# Nanobody mutations at the surface of an AraC/XylS-type domain

The target was an HTH araC/xylS-type domain-containing protein from Intestinibaculum porci. Its site combined helices bearing aromatic and polar side chains with neighboring loops and the C-terminal tail.

Target sequence: MVTKFPRQQIDLQEKQKSYTDLAIRYIEANYSQPINISSIANALHIERTYLYRLFKERTGMLPKDFLITYRLKRSCSLLTETTQPIKVIALSVGYEDALYFSRLFKHTYHCTPTQYRQSHQLIISS

Starting nanobody (VHH): QVQLVESGGGLVQAEGSLRLSCLVSGDTSGAIYLGWYRQAPGKQREFVARIYPAGNTKYADSVRGRFTISKDNSKKTLYLQMGSLQPEDTAVYYCRLEGLRTYWGQGTQVTVSS

Here is the predicted structure of the unmutated complex.
Amino acid sequence: MVTKFPRQQIDLQEKQKSYTDLAIRYIEANYSQPINISSIANALHIERTYLYRLFKERTGMLPKDFLITYRLKRSCSLLTETTQPIKVIALSVGYEDALYFSRLFKHTYHCTPTQYRQSHQLIISS
Amino acid sequence: QVQLVESGGGLVQAEGSLRLSCLVSGDTSGAIYLGWYRQAPGKQREFVARIYPAGNTKYADSVRGRFTISKDNSKKTLYLQMGSLQPEDTAVYYCRLEGLRTYWGQGTQVTVSS
């Protein structure tokens, strides 16, 4: 007979942690593609509402916000490490609409992608 | 994996100056801002200043004109130059990096004597 803690409750907590980790890994592997919460939920074989709640509880972020933040983080590396046009960078991180990408970027970083690149071309982080 | 280590705190007389440093290590790519917060005894932690990657800054009203935030990317160091210090500036000062995750330093004590 197992201990005084119900095995069922422990298994649920492990499963919820696993789903969150899998969702994050899915985003990190697929961020450049047109994914959404439905894509993630379907891949994990769980309901969208459950994924939304679980992800928010464990990460403090909505899945959509995590995806946006992750894509913008990846774009920062491309902006400073390459000379690729802004449109190419936007596509590389999952945005077909470069104007939309630029607006998201400016909202987050308080400068345009072009301004970000120009201000960091002289910064060596090695 | 980011680490933030503050230094430069101490005891200073009113109207004096002090420069805080925050050494940043690890991968900071994509960071949204670096900033300073402070917490006086019995009070909530409050915003002091932040700097965005392009150099834009924001300050709490209580420190505007007296404090200057800056960064030296070659030294991987965030600075807070504090001037015209008053006893009410006494607090533990924390370095913060905001991004996909939030990172805090352990804090450095600043005490301003009257």
């Amino acid at each position: 007979m197992v201990t005084k803690f119900p095995r069922q409750q422990i298994d649920l907590q492990e499963k919820q942690k696993s789903y969150t980790d899998l969702a994050i890994r899915y985003i990190e592997a697929n961020y450049s593609q047109p994914i959404n919460i439905s894509s993630i939920a379907n891949a994990l074989h769980i309901e969208r509402t459950y994924l939304y709640r679980l992800f928010k509880e464990r990460t403090g972020m909505l899945p959509k916000d995590f995806l946006i933040t992750y894509r913008l983080k990846r774009s920062c590396s491309l902006l400073t490490e390459t000379t690729q046009p802004i449109k190419v960078i936007a596509l590389s991180v999952g945005y077909e609409d470069a104007l939309y990408f630029s607006r998201l970027f400016k909202h987050t970083y308080h400068c345009t992608p072009t301004q970000y690149r120009q201000s960091h071309q002289l910064i060596i982080s090695s | 994996q980011v680490q933030l280590v503050e230094s430069g705190g101490g005891l200073v007389q009113a109207e004096g100056s002090l420069r805080l440093s925050c050494l940043v290590s690890g991968d900071t790519s994509g960071a949204i801002y670096l900033g300073w917060y402070r917490q006086a005894p019995g009070k909530q932690r409050e915003f002091v200043a932040r700097i965005y990657p392009a150099g834009n800054t924001k300050y709490a009203d209580s420190v505007r004109g007296r404090f200057t935030i800056s960064k030296d990317n070659s030294k991987k160091t965030l600075y807070l130059q504090m001037g015209s210090l008053q006893p009410e500036d006494t607090a533990v000062y924390y370095c913060r990096l905001e991004g996909l995750r939030t990172y805090w330093g352990q804090g450095t004590q600043v005490t301003v004597s009257s």

All structures and effects on binding described here were predicted by a model, and none was measured at the bench. Numbering is sequential along each chain and follows no antibody scheme.

In the starting complex, binder CDR1 placed I32 against target T108 and Y109 and hydrogen-bonded to Y109 through the G30 backbone. In CDR2, Y52 lay on target H110, P53 on target Y109 and Y116, and A54 on target C111, while N56 hydrogen-bonded to the H110 backbone. CDR3 rested L100 on target F66, T69 and Y70.

Each variant was compared with the parent sequence, meaning the best design up to that point. All mutations were in the binder.

## CDR2 position 53 and CDR1 position 29

P53W was strongly disfavored by the calculation. The proline had fitted against target Y109 and Y116, whereas the tryptophan variant could not be placed reliably on the target. A bulky indole probably lacked room there, and losing proline's backbone constraint may also have loosened CDR2.

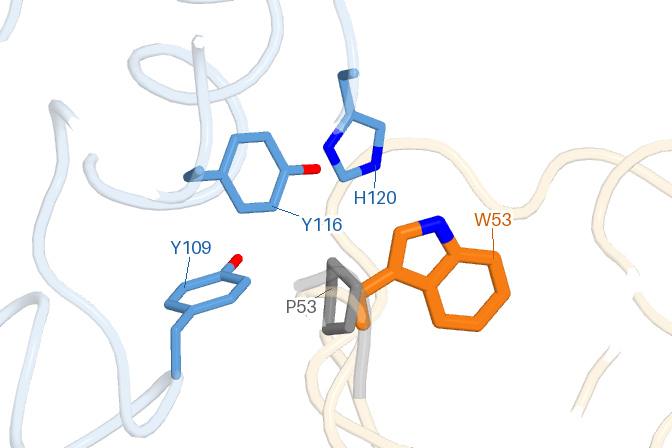
P53W beside target Y109, Y116 and H120, with the old side chain in gray, the new one in orange and target residues in blue. Only one of the repeated predictions is pictured each time, with dashes for its possible hydrogen bonds; the text counts only contacts that most of the models share.

S29N was favored and became the parent sequence. Serine had only grazed target K73. Asparagine lay against target S77 and hydrogen-bonded to it, while its backbone bonded to K73. The nanobody also shifted, bringing its L100 onto K73. The longer amide side chain plausibly reached a hydroxyl that serine could not.

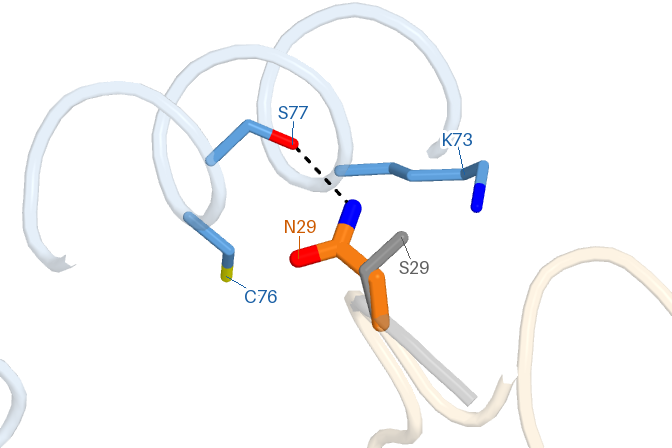
S29N with target K73, C76 and S77.

The calculation heavily disfavored N29F, so asparagine stayed. In place of the hydrogen-bonded arrangement at target K73 and S77, there was no dependable binding geometry. A phenyl ring cannot reproduce the amide's hydrogen bonding and may have been too large for this polar spot on the helix.

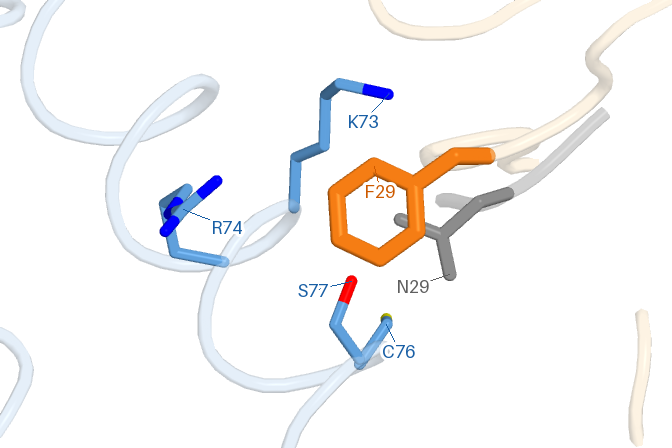
N29F laid onto the parent's pose, with target K73, R74, C76 and S77.

## The flanks of CDR1 and CDR2

K58E was favored by the calculation and carried forward. Lysine and glutamate both merely brushed target H110, so the local contacts did not explain the gain. The pose moved, however: binder L34 met target I123, and binder P53 and K71 met target L122. Meanwhile, binder N56 lost its bond to the H110 backbone, and binder N73 left I123. The charge reversal may have acted indirectly, changing how the nanobody sat against the hydrophobic part of the tail.

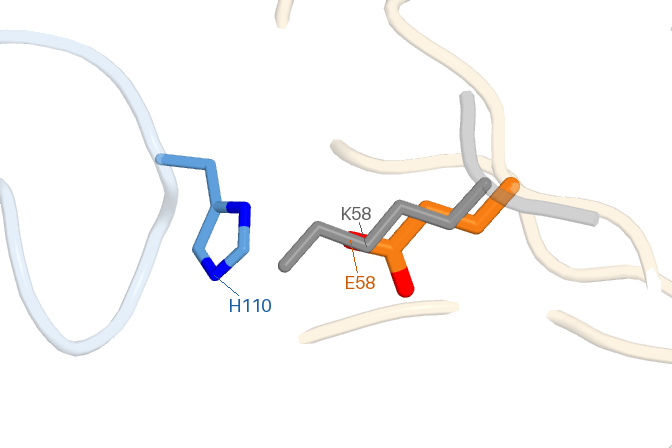
K58E near target H110.

D27N was neither favored nor disfavored, and the parent sequence was retained. Aspartate had made marginal contact with target K73 and S125, and asparagine made none that persisted. A hydrogen bond from binder N73 to the target L122 backbone also disappeared. The charge at this peripheral position appeared to matter little.

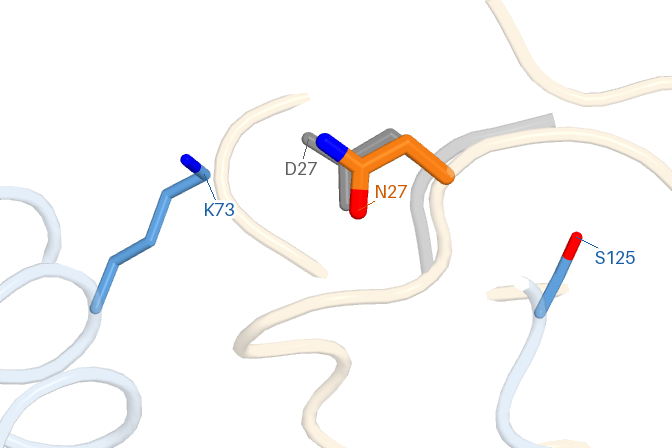
D27N with target K73 and S125.

L34I+E58D was disfavored and set aside. Leucine had touched target L122 and I123, but isoleucine kept only I123, and the shorter aspartate lost the faint contact with target H110. Binder P53 came away from target Y109 and L122, while binder T28 and K76 picked up target I124 and S126, respectively. Contacts near the end of the tail may have been a poor exchange for the proline's packing, although neither mutation could be blamed individually.

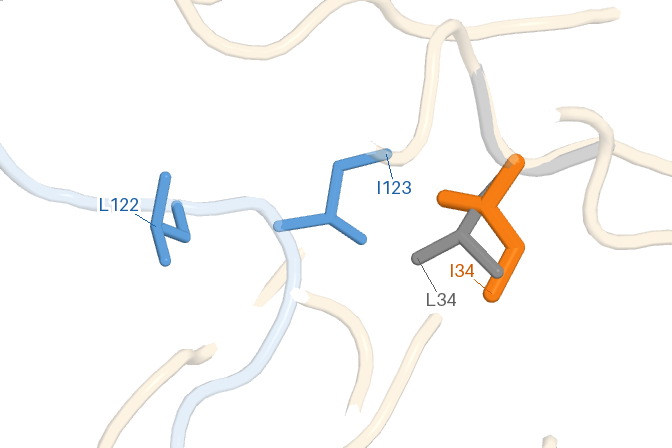
L34I with target L122 and I123.

## CDR2 position 56 and CDR3 position 99

The calculation favored N56Y+G99D, and both mutations joined the parent sequence. Where asparagine had scarcely reached target H110, tyrosine packed against it. Glycine 99 had lacked a stable partner, whereas aspartate formed a salt bridge with target K73. Binder Y52 also gained target Y109, and binder P53 let go of target L122. An aromatic ring against histidine and a carboxylate beside lysine both made chemical sense, but their contributions were not separated.

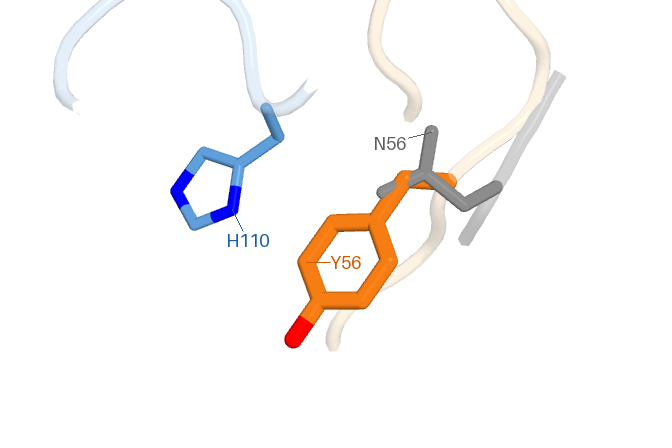
N56Y beside target H110.

## Aliphatic side chains across the three loops

I32N was strongly disfavored. Isoleucine had covered target T108 and Y109, which asparagine hardly touched. Nearby, binder N29 traded its hydrogen bond with target S77 for bonds to T80 and Y116, and the binder G30 backbone also bonded to Y116. These polar additions apparently could not replace a hydrophobic side chain against the threonine and the tyrosine ring.

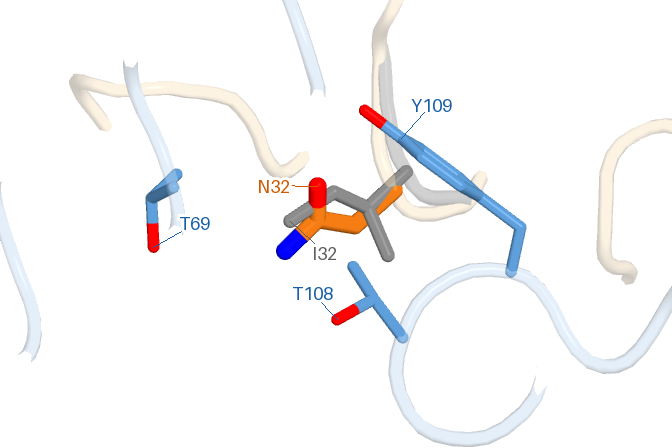
I32N with target T69, T108 and Y109.

L34P was disfavored by a wide margin. Leucine had rested on target I123, and with proline no convincing complex emerged. Proline removes a backbone hydrogen-bond donor and fits poorly in most beta strands, so it may have disturbed the base of CDR1 as well as the contact with the tail.

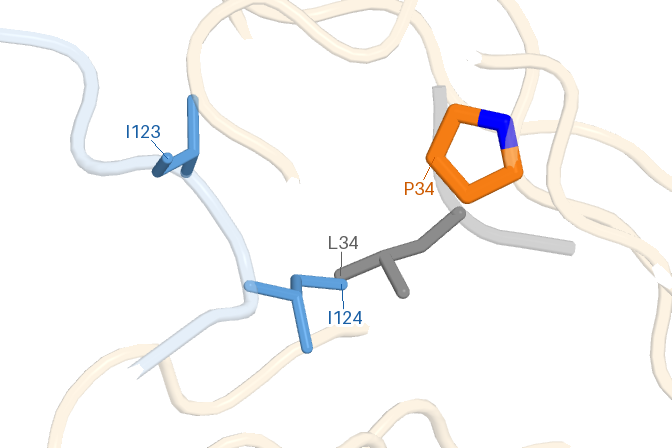
L34P with target I123 and I124.

For L97Y, the calculation was sharply unfavorable. Neither leucine nor tyrosine held a lasting target contact, so direct interactions offered no explanation. The pose did shift, and one possibility is that the larger ring altered packing within the nanobody at the base of CDR3.

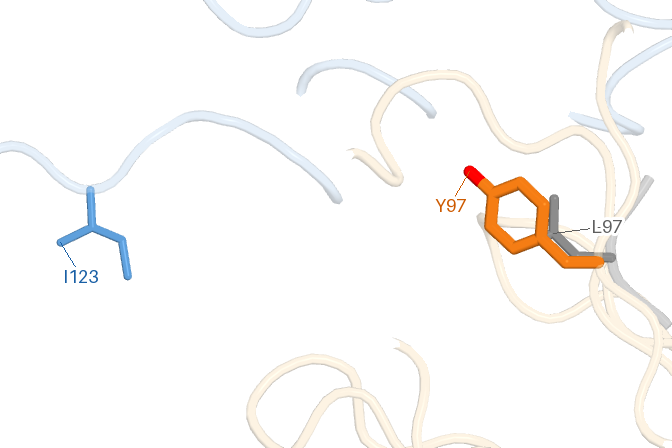
L97Y shown with target I123.

A54V came out about even with the parent sequence and was not kept. Valine preserved alanine's contact with target C111 and added target S119. There seemed to be room for a slightly larger side chain, but touching more of the target brought no predicted advantage.

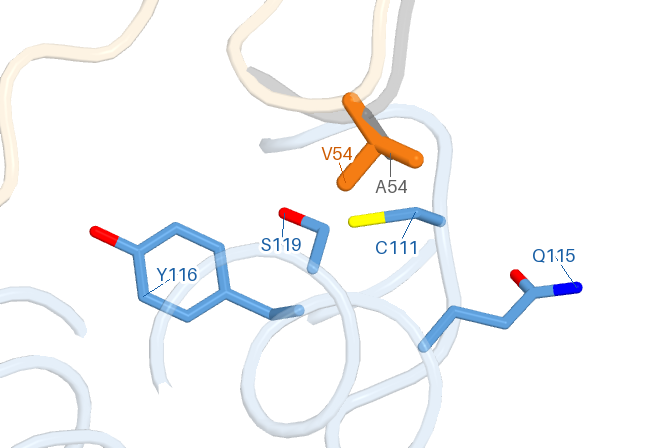
A54V with target C111, Q115, Y116 and S119.

## CDR2 position 52 and the target's aromatic patches

Y52D+L100D was strongly disfavored by the calculation. In the parent, tyrosine lay across target Y109 and H110, and leucine covered target F66, T69, Y70 and K73. The variant had no trustworthy placement. Burying carboxylates against largely nonpolar surfaces was probably costly, even with K73 nearby, though the pairing left the effect of L100D alone unknown.

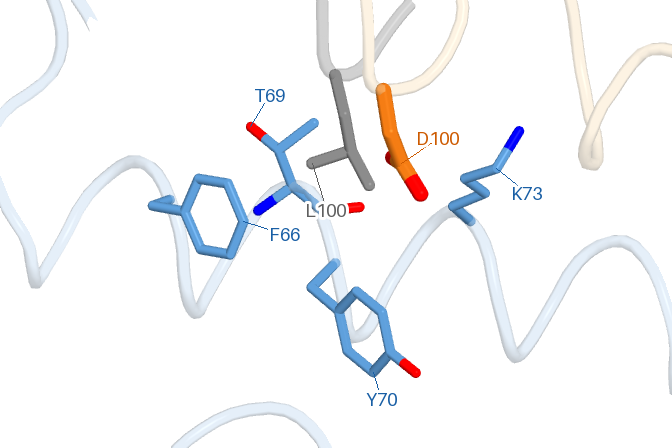
L100D laid onto the parent's pose, with target F66, T69, Y70 and K73.

I32T+Y52I was also heavily disfavored. Both original residues had leaned on target Y109, with I32 also reaching target T108 and Y52 reaching target H110. After the change, the model found no reliable way to dock the binder. A smaller, more polar residue at 32 and the loss of the ring at 52 may each have thinned the packing around Y109.

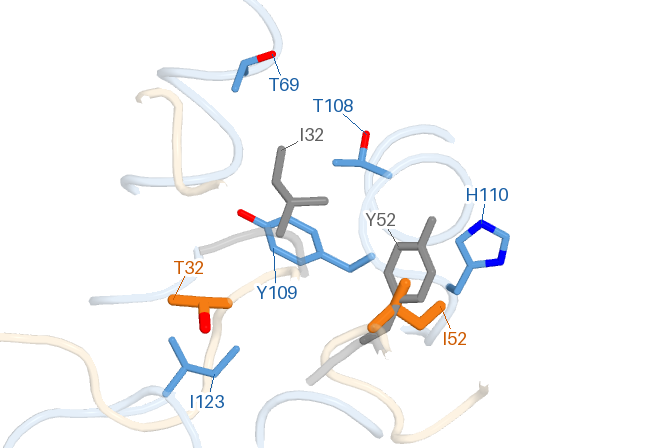
I32T+Y52I laid onto the parent's pose, with target T69, T108, Y109, H110 and I123.

The calculation strongly disfavored Y52N. The parent's packing on target Y109 and H110 gave way to an uncertain pose. This single mutation isolated position 52 and suggested that a small amide could not stand in for the broad face of tyrosine.

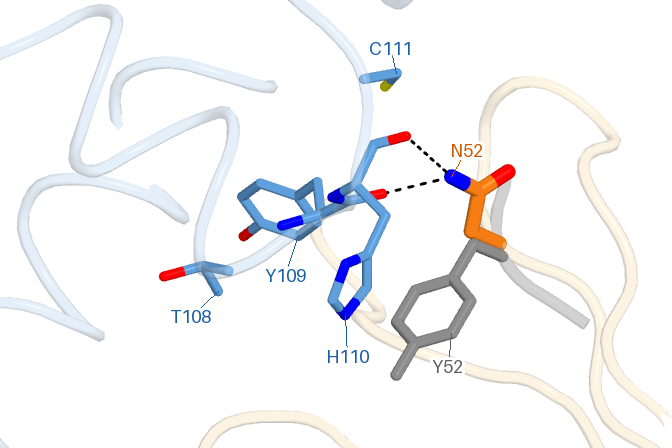
Y52N with target T108, Y109, H110 and C111.

Y52H was likewise disfavored by a large margin, leaving tyrosine in place. Histidine still lay against target H110 but no longer reached target Y109. As with I32N, binder N29 switched from target S77 to T80 and Y116, and the binder G30 backbone bonded to Y116. Aromatic character alone seemed insufficient, perhaps because the smaller, more polar ring could not span both Y109 and H110.

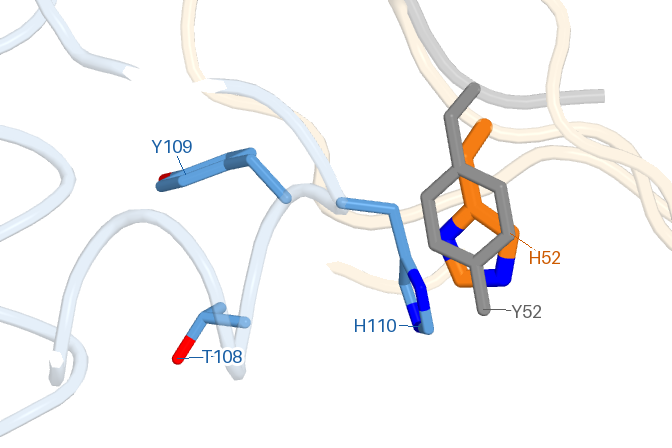
Y52H with target T108, Y109 and H110.

## CDR1 position 30 and CDR2 position 53

G30Y+P53G was disfavored by the calculation and was not adopted. Tyrosine 30 kept glycine's backbone bond to target Y109, packed against target K73, C76, S77 and Y116, and hydrogen-bonded to target T80 and E81. Glycine 53, however, gave up proline's hold on Y109 and Y116 and only skimmed target Q121, L122 and I123.

Binder N29 also lost its bonds to K73 and S77, while binder T28 bonded to the target S125 backbone and binder K76 touched target S126. The tyrosine may have displaced its neighbor, and glycine may have made CDR2 too flexible. Whichever mattered more, the new contacts did not make up for the losses.

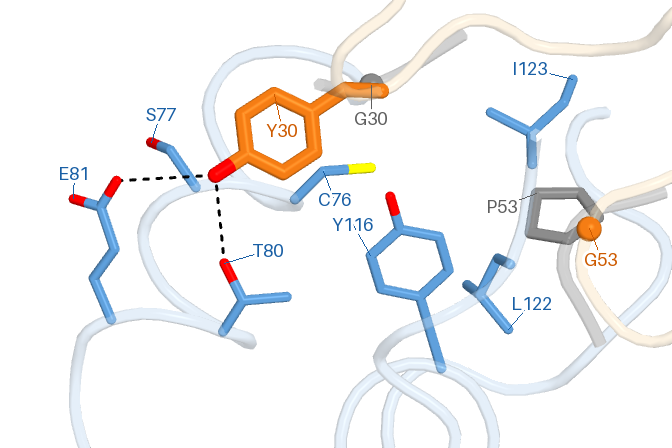
G30Y+P53G with target C76, S77, T80, E81, Y116, L122 and I123.

## The whole interface

The best design carried S29N+N56Y+K58E+G99D. The calculation favored it strongly over the starting nanobody, and its interface was predicted with confidence.

Final sequence: QVQLVESGGGLVQAEGSLRLSCLVSGDTNGAIYLGWYRQAPGKQREFVARIYPAGYTEYADSVRGRFTISKDNSKKTLYLQMGSLQPEDTAVYYCRLEDLRTYWGQGTQVTVSS

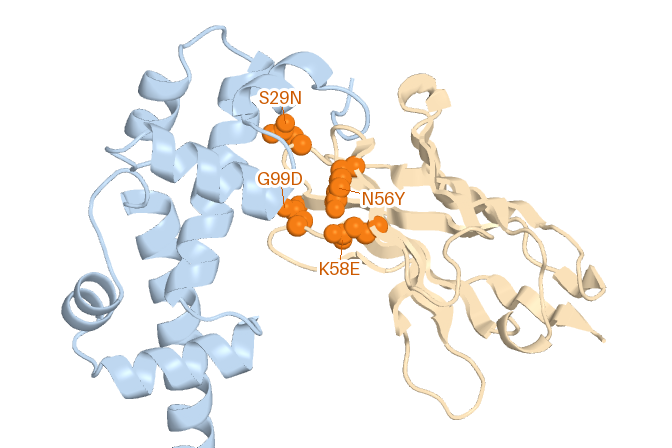
The final complex, with the target in pale blue, the binder in pale orange and the side chains changed by S29N+N56Y+K58E+G99D as orange spheres.

The predictions favored a binder that enclosed target Y109 and its neighbors with a hydrophobic I32, a full tyrosine ring at 52, a compact P53 and a backbone hydrogen bond from G30. Along the target helix bearing K73 and S77, they favored a hydrogen-bonding amide at binder position 29. An aspartate at 99 facing target K73 was favored together with a tyrosine at 56 facing target H110.

The preferred design also kept aliphatic side chains at 100, against target F66, T69 and Y70, and at 34, against target I123. Binder A31 and framework N73 made further contact with the tail. Glutamate was preferred to lysine at 58 without a clear partner, while positions 27 and 54 accepted modest changes without benefit.

The predictions argued against bulky aromatics at 29, 53 and 97, proline at 34, a polar replacement at 32, and smaller residues at 52. Variants that gained contacts elsewhere while loosening the packing on target Y109 were consistently disfavored.